# Design review: a minibinder against a HEPN domain-containing protein

The target was a HEPN domain-containing protein from Candidatus Melainabacteria bacterium GWF2_37_15: MEDKEILINNWLLKSDESFEDAKINIDNNRLSNAQNRVYYAVFYAVSALAQKLGFITSKHNQLRAWFNREFVKTKQVDNRYSKIYTKLFDNRHKSDYTFSFKPTKQTIQEELKEAQEFIQVIKQLIINKGEQHE

The starting design was a minibinder of 71 residues: SAAARIRSKKELIQKIQQLISVMENDDENAGPPEHQKLLREHKQLLRVQQRKLREMKRAAIAAGDAAAVAQ

Backbone model:
């Protein structure tokens, strides 16, 4: 594997692992854990895109602001996905810091579907930017 | 070329070091276990890549590859 792809692929692997963990937690009715994993599946995919384009941050808000500025404001990505990203970000904050938060299984399953769509869009962006970089 | 591969490895190492630096200086995210696990994983990756760089430099010296040694 070429060196310039190692970090990108590490982020994508973490995204895939988080997505699978979300499914496992849904099946085991650990719904707060599942929602957390759905968010991180998206976060790691966006982190892979940021890595591809040389944007470096550890801060969740800065990464989301960067993605919205670079891809949504410029209409490269439909605003629907910005709304999905924001919803998942807000729910992760609740699940990390609010022990009274109780998501339903239906809600998490829908969020998983939305996350899968968004991640595919992100993966396509990573592929497209690779073609320009060559 | 071996010189290009060494340069590329050095660039990868610099990116890993930058990620570690921003993670270590991020007071907002220091509490969640996810952040600490990421930090540990990137430190381990750094050690692996630094070892590979040393091996690549030794191989360049053994091969007499002046361009690669100069990197």

The site took in a helical stretch of the target carrying D3, I6, L7, N10, W11 and K14, a second helical patch with R37, Y40 and Y44, and a loop running from I56 to K59. The binder met it with two helices and the loop between them. All structures and outcomes described here were computed by a model, and none was measured in an assay. Residues belong to the binder unless identified as the target's.

## Around the target's I6, L7 and W11

The first variant changed L to A at position 12, in the first helix, where the leucine lay against target D3, I6 and L7. The model suggested that this greatly hindered recognition of the target. It could no longer place the binder reliably, so the contacts offered no explanation, although alanine would be expected to cover less of that partly nonpolar surface.

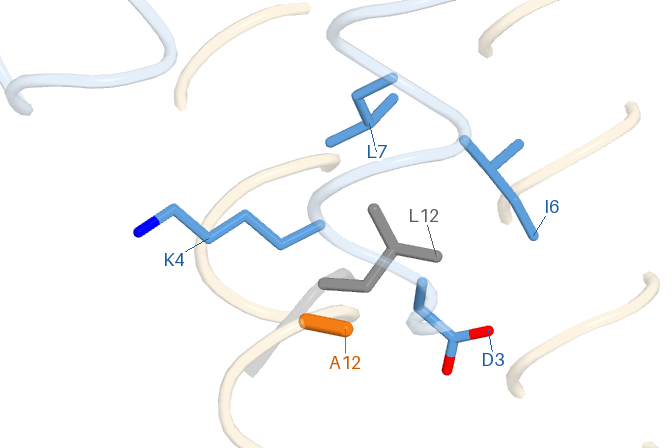
L to A at position 12, with the old side chain in gray, the new one in orange, and target D3, K4, I6 and L7 in blue. The close-ups each come from a single predicted structure, whose polar contacts are dashed; some don't hold up in repeat predictions, and the text doesn't count them.

Again from the starting design, a variant changed L to R at position 45, a second-helix residue that touched target I6. The predicted effect on binding was a large decrease, and the starting design remained the running best. No dependable bound arrangement emerged. A charged group was plausibly a poor partner for the hydrocarbon side chain of target I6.

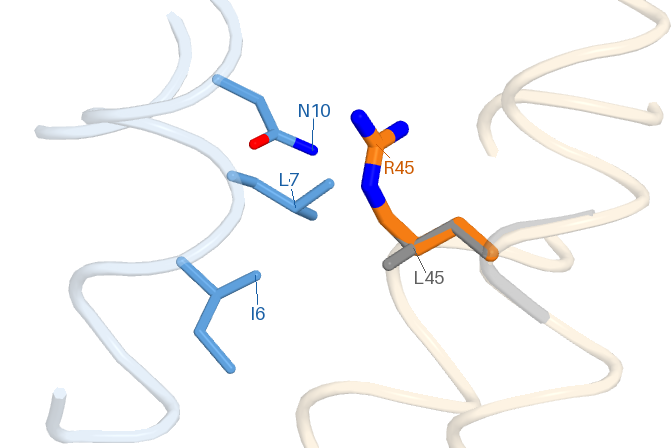
L to R at position 45, laid onto the earlier design's pose beside target I6, L7 and N10.

One turn earlier in that helix, a variant changed H to F at position 42, where the histidine rested on target W11. The change boosted predicted affinity and was carried forward in the running best. F42 kept the contact with target W11 and also reached target L7. A wholly nonpolar ring probably suited this tryptophan and leucine surface better than the polar ring of histidine.

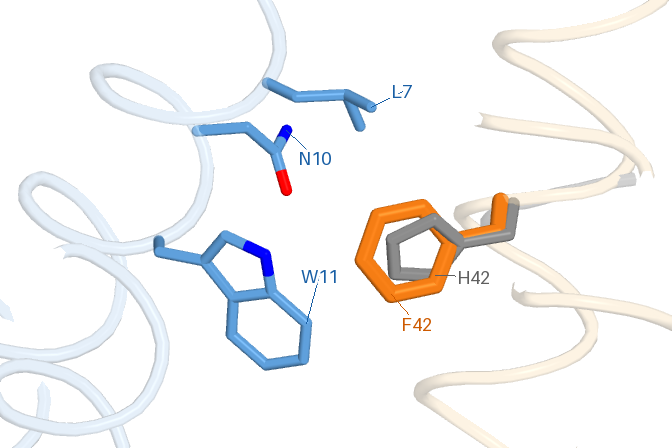
H to F at position 42, with target L7, N10 and W11.

With F42 in place, the next variant combined L to A at position 12 with P to D at position 32. The leucine contacted target D3, I6 and L7, while the proline, in the loop, had no consistent partner. The model suggested that the pair enhanced recognition, and both changes joined F42 in the running best.

A12 touched only target D3, and D32 just grazed target Y40. Elsewhere, L19 picked up target L7, F42 reached target K14 and L45 reached target N10, while V22 left target S58. The binder may have settled a little differently. Since A12 had fared badly in the starting design, its effect may have depended on F42 or D32, and neither new change could be credited alone.

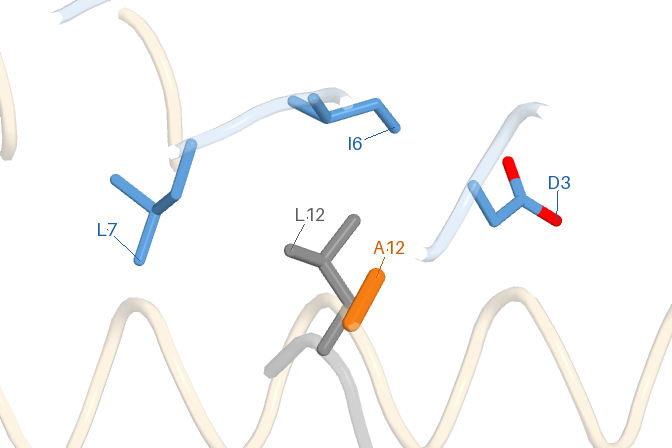
L to A at position 12, with target D3, I6 and L7.

## From the target's N10 and K14 to R37, Y40 and Y44

One variant paired L to R at position 19 with E to V at position 34. L19, in the first helix, sat against target L7 and W11. E34, in the second, formed a salt bridge with target R37, leaned on target Y40 and hydrogen-bonded to target Y44. Computed binding fell sharply, and the pair was dropped. The model found no convincing placement for the binder. A charge in a nonpolar patch, the loss of the glutamate's polar contacts, or both could have been responsible.

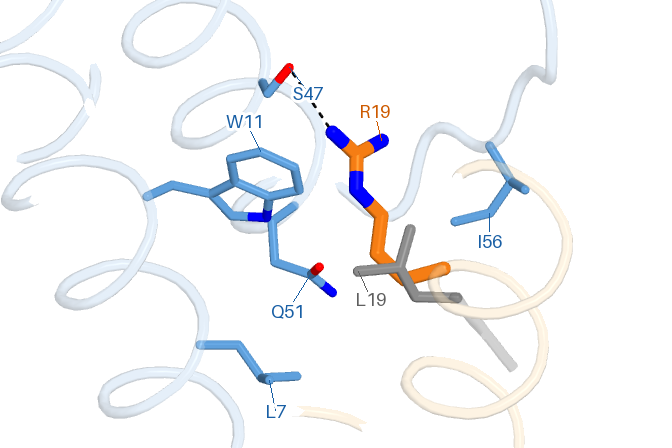
L to R at position 19, with target L7, W11, S47, Q51 and I56.

Another changed E to Q at position 34 and L to I at position 38. The glutamate engaged target R37, Y40 and Y44, and the leucine, a turn further on, touched target K14 and Y44. Together the changes left predicted affinity about where it was, and the running best stood. Q34 hydrogen-bonded to target R37 and Y44 and stayed against target Y40, while I38 kept the leucine's partners and added target W11. Side chains of similar size apparently did much the same work, even without the salt bridge.

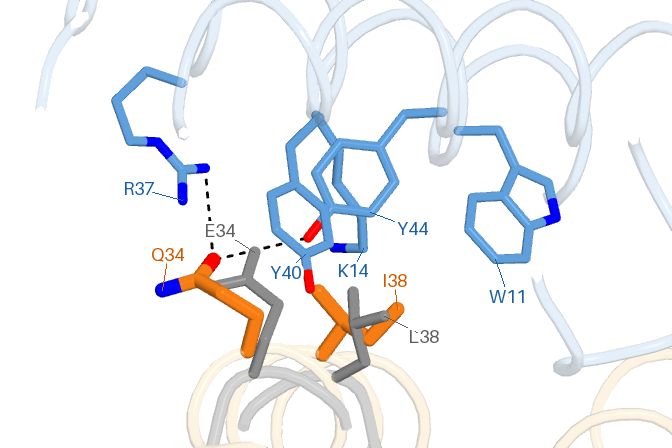
E to Q at position 34 and L to I at position 38, with target W11, K14, R37, Y40 and Y44.

The change of L to M at position 45 replaced a leucine that now lay on target I6 and N10. The model suggested little effect on recognition, and leucine was retained. M45 held both contacts and added target L7, while S8 lost its packing against target D3, and F42 against target K14. A flexible nonpolar chain seemed an even substitute here.

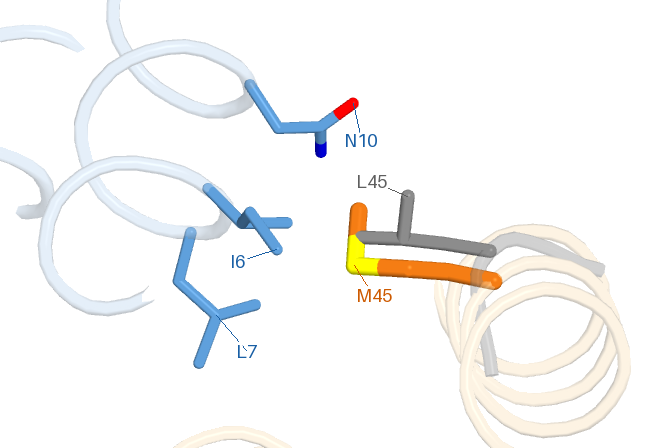
L to M at position 45, with target I6, L7 and N10.

Next came E to V at position 34 with E to D at position 41. E34 met target R37, Y40 and Y44, and E41, also in the second helix, formed a salt bridge with target K14. There was essentially no change in predicted binding, and neither was adopted. D41 preserved its salt bridge, whereas V34 touched only target Y40. The polar contacts of E34 therefore looked dispensable, which pointed to R19 as the likelier cause of the earlier loss alongside V34.

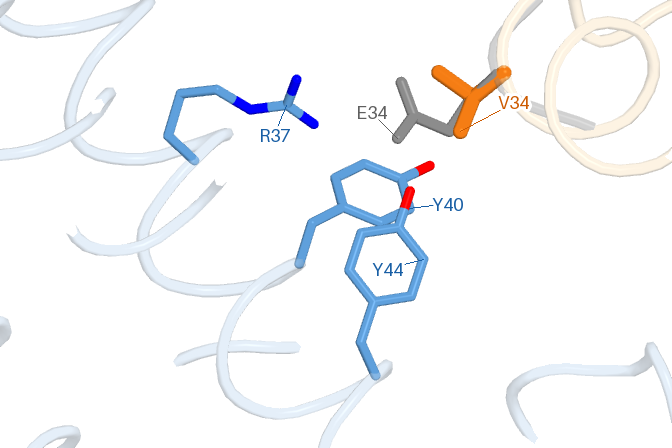
E to V at position 34, with target R37, Y40 and Y44.

A further variant changed E to Y at position 41, replacing the acid that paired with target K14. This spared modelled affinity without improving it, so E41 stayed. Y41 lay against target N10 and K14 and hydrogen-bonded to the former, while Q18 parted from target I56 and F42 from target K14. The ring's new contacts may have offset these losses and the missing salt bridge.

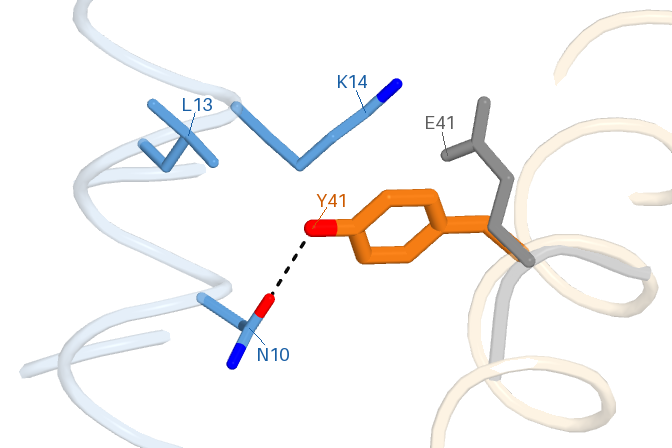
E to Y at position 41, with target N10, L13 and K14.

## Along the target's helix from D3 to K14

A to N at position 12 was tried together with F to H at position 42. The alanine touched target D3, and the phenylalanine spanned target L7, W11 and K14. The model suggested that this variant hindered recognition, and it was set aside. N12 hydrogen-bonded to the backbone of target D3 and touched target K4 and I6, but S8 and K9 lost their hydrogen bonds to target D3. H42 reached only target W11. That narrower contact agreed with the earlier preference for phenylalanine, though the rearrangement around N12 could also have contributed.

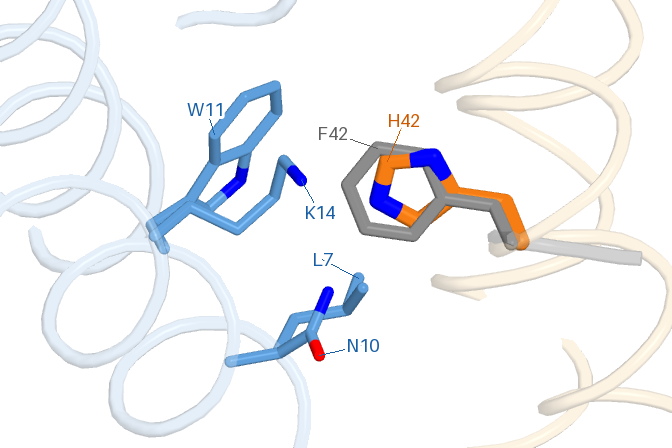
F to H at position 42, with target L7, N10, W11 and K14.

In the first helix, a variant changed K to Y at position 9 and I to F at position 16. K9 held target D3 through packing, a salt bridge and a backbone hydrogen bond, and I16 rested on target L7. The predicted result was a large decrease in binding, so neither was kept. Y9 touched target D3 and I6, and F16 touched target I6 and L7. However, the lysine's polar links were gone, and S8 and A12 also left target D3. Lost charge pairing or crowding by the rings could have explained the result.

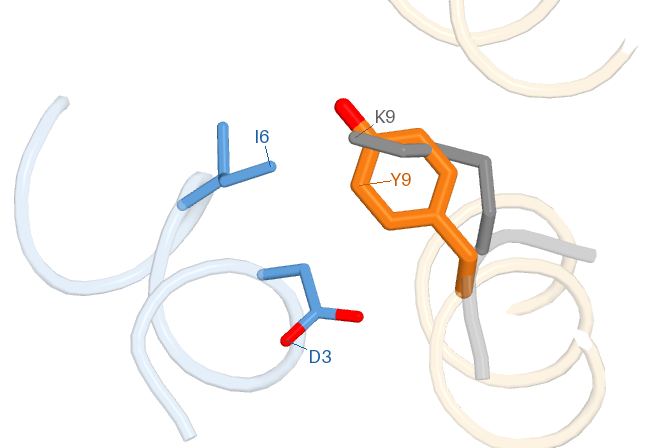
K to Y at position 9, with target D3 and I6.

The following variant combined D to S at position 32 with L to A at position 45. D32 only brushed target Y40, while L45 contacted target I6 and N10. The pair compromised predicted affinity and was not carried forward. S32 had no stable partner, A45 scarcely reached target N10, and F42 lost target K14. Reduced nonpolar cover of target I6 seemed the likelier cause, although an effect of the loop change could not be excluded.

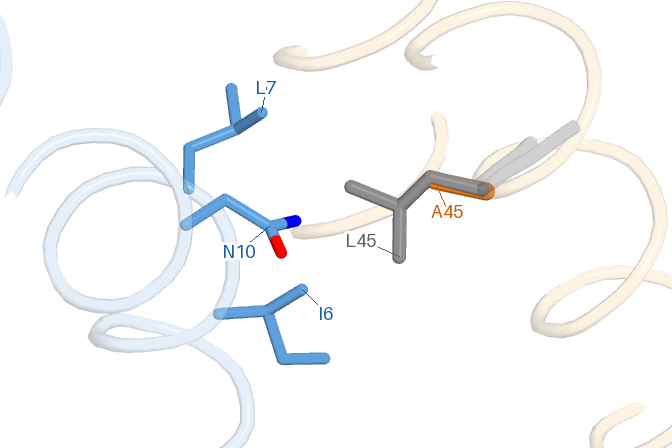
L to A at position 45, with target I6, L7 and N10.

K to R at position 9 then replaced the lysine that engaged target D3. In the model, recognition was largely unaffected, and K9 stayed in the running best. R9 kept the salt bridge and touched target I6, but lacked the backbone hydrogen bond. S8 moved its hydrogen bond from target D3 to the backbone of target K4, and A12 left target D3. This suggested that the positive charge mattered more than the exact hydrogen-bond pattern.

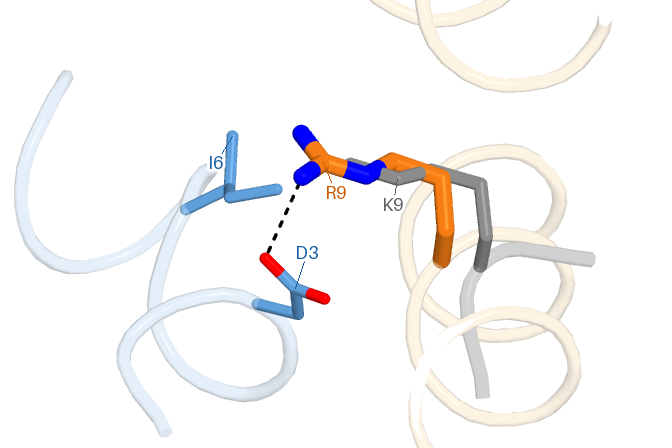
K to R at position 9, with target D3 and I6.

## Across the two helices and the connecting loop

One variant changed K to Q at position 15 and G to N at position 31. The lysine, in the first helix, made glancing contact with target L7, and the loop glycine had no regular partner. Computed binding showed no real change, and the running best was kept. Q15 only skimmed target L7 and Q51, and N31 found no lasting contact. Both positions probably lay too far toward the margin for these changes to matter.

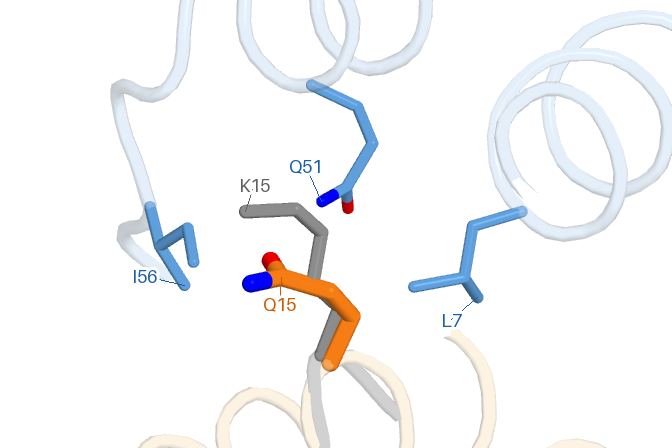
K to Q at position 15, with target L7, Q51 and I56.

In the second helix, Q to D at position 49 replaced a glutamine that lay against target I6. The change weakened predicted affinity and was discarded. D49 hardly reached target I6, and packing was lost between S8 and target D3, F42 and target K14, and L45 and target N10, although E34 gained packing against target Y44. A shorter, charged side chain was probably poorer cover for the isoleucine.

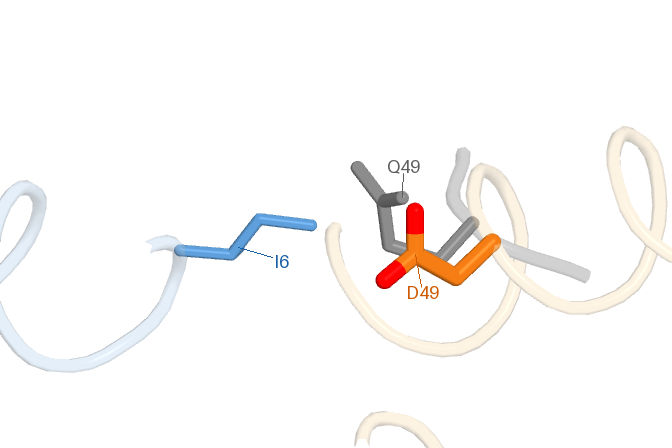
Q to D at position 49, with target I6.

K to G at position 9 was combined with L to Y at position 45. The lysine paired with target D3, and the leucine sat on target I6 and N10. The model suggested that recognition suffered greatly, and the running best stood. G9 barely met target D3, and S8 lost its hydrogen bond there. Y45 contacted target I6, L7 and N10 and hydrogen-bonded to the backbone of target I6. The missing salt bridge and glycine's tendency to loosen helices were plausible causes, but the tyrosine's bulk was not tested separately.

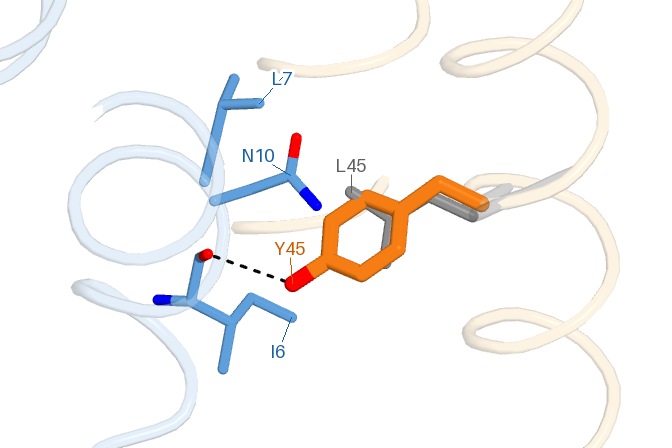
L to Y at position 45, with target I6, L7 and N10.

E to I at position 34 replaced the glutamate that contacted target R37, Y40 and Y44. The predicted change in binding was negligible, and E34 was retained. I34 touched only target Y40. Glutamate, glutamine, valine and isoleucine all shared that contact in variants that fared alike, so packing against the ring may have been enough at this position.

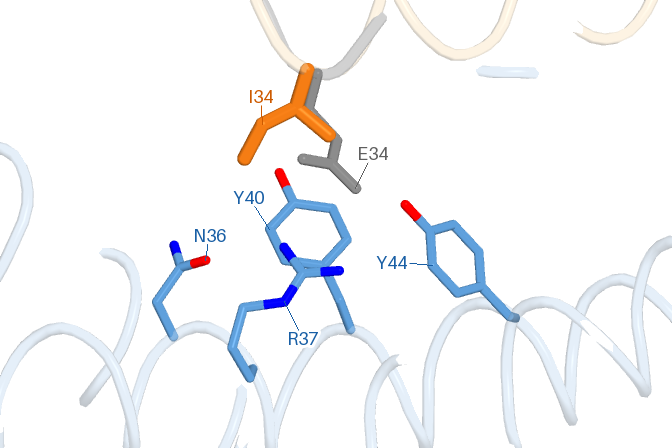
E to I at position 34, with target N36, R37, Y40 and Y44.

## The whole interface

The best design overall carried L to A at position 12, P to D at position 32 and H to F at position 42. It was predicted to bind far better than the starting design, and its interface was modelled with confidence.

Its sequence was: SAAARIRSKKEAIQKIQQLISVMENDDENAGDPEHQKLLREFKQLLRVQQRKLREMKRAAIAAGDAAAVAQ

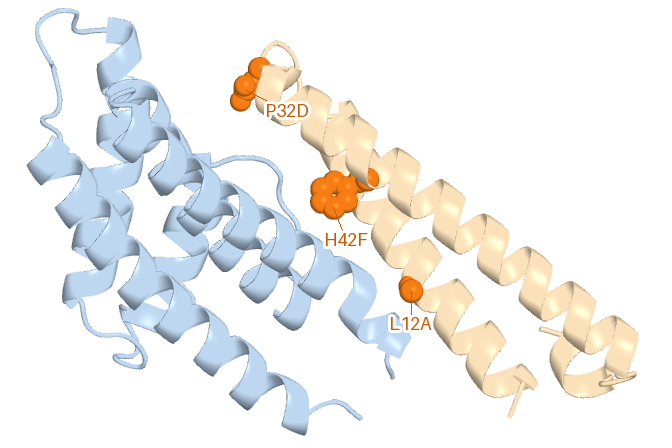
The final complex, with the target in pale blue, the binder in pale orange, and the side chains that differ from the start as orange spheres.

The predictions favored nonpolar cover over target I6, L7 and W11. That meant phenylalanine over histidine at position 42, leucine or methionine at 45, and probably the original I16 and L19. At the edge of this patch they favored glutamine over aspartate at 49, and lysine or arginine at 9 to pair with target D3. Alanine at 12 was favored only in the company of F42 and D32.

Positions 34 and 41 accepted several kinds of side chain, and the changes tried at 15, 31 and 38 were tolerated. Q18, V22, D26, E28 and N29 contacted the target's loop from I56 to K59 but were never varied, so their preferences remained unknown. The predictions argued against arginine at 45 and, on the weaker evidence of paired changes, against arginine at 19, alanine at 45 and removing the positive charge at 9.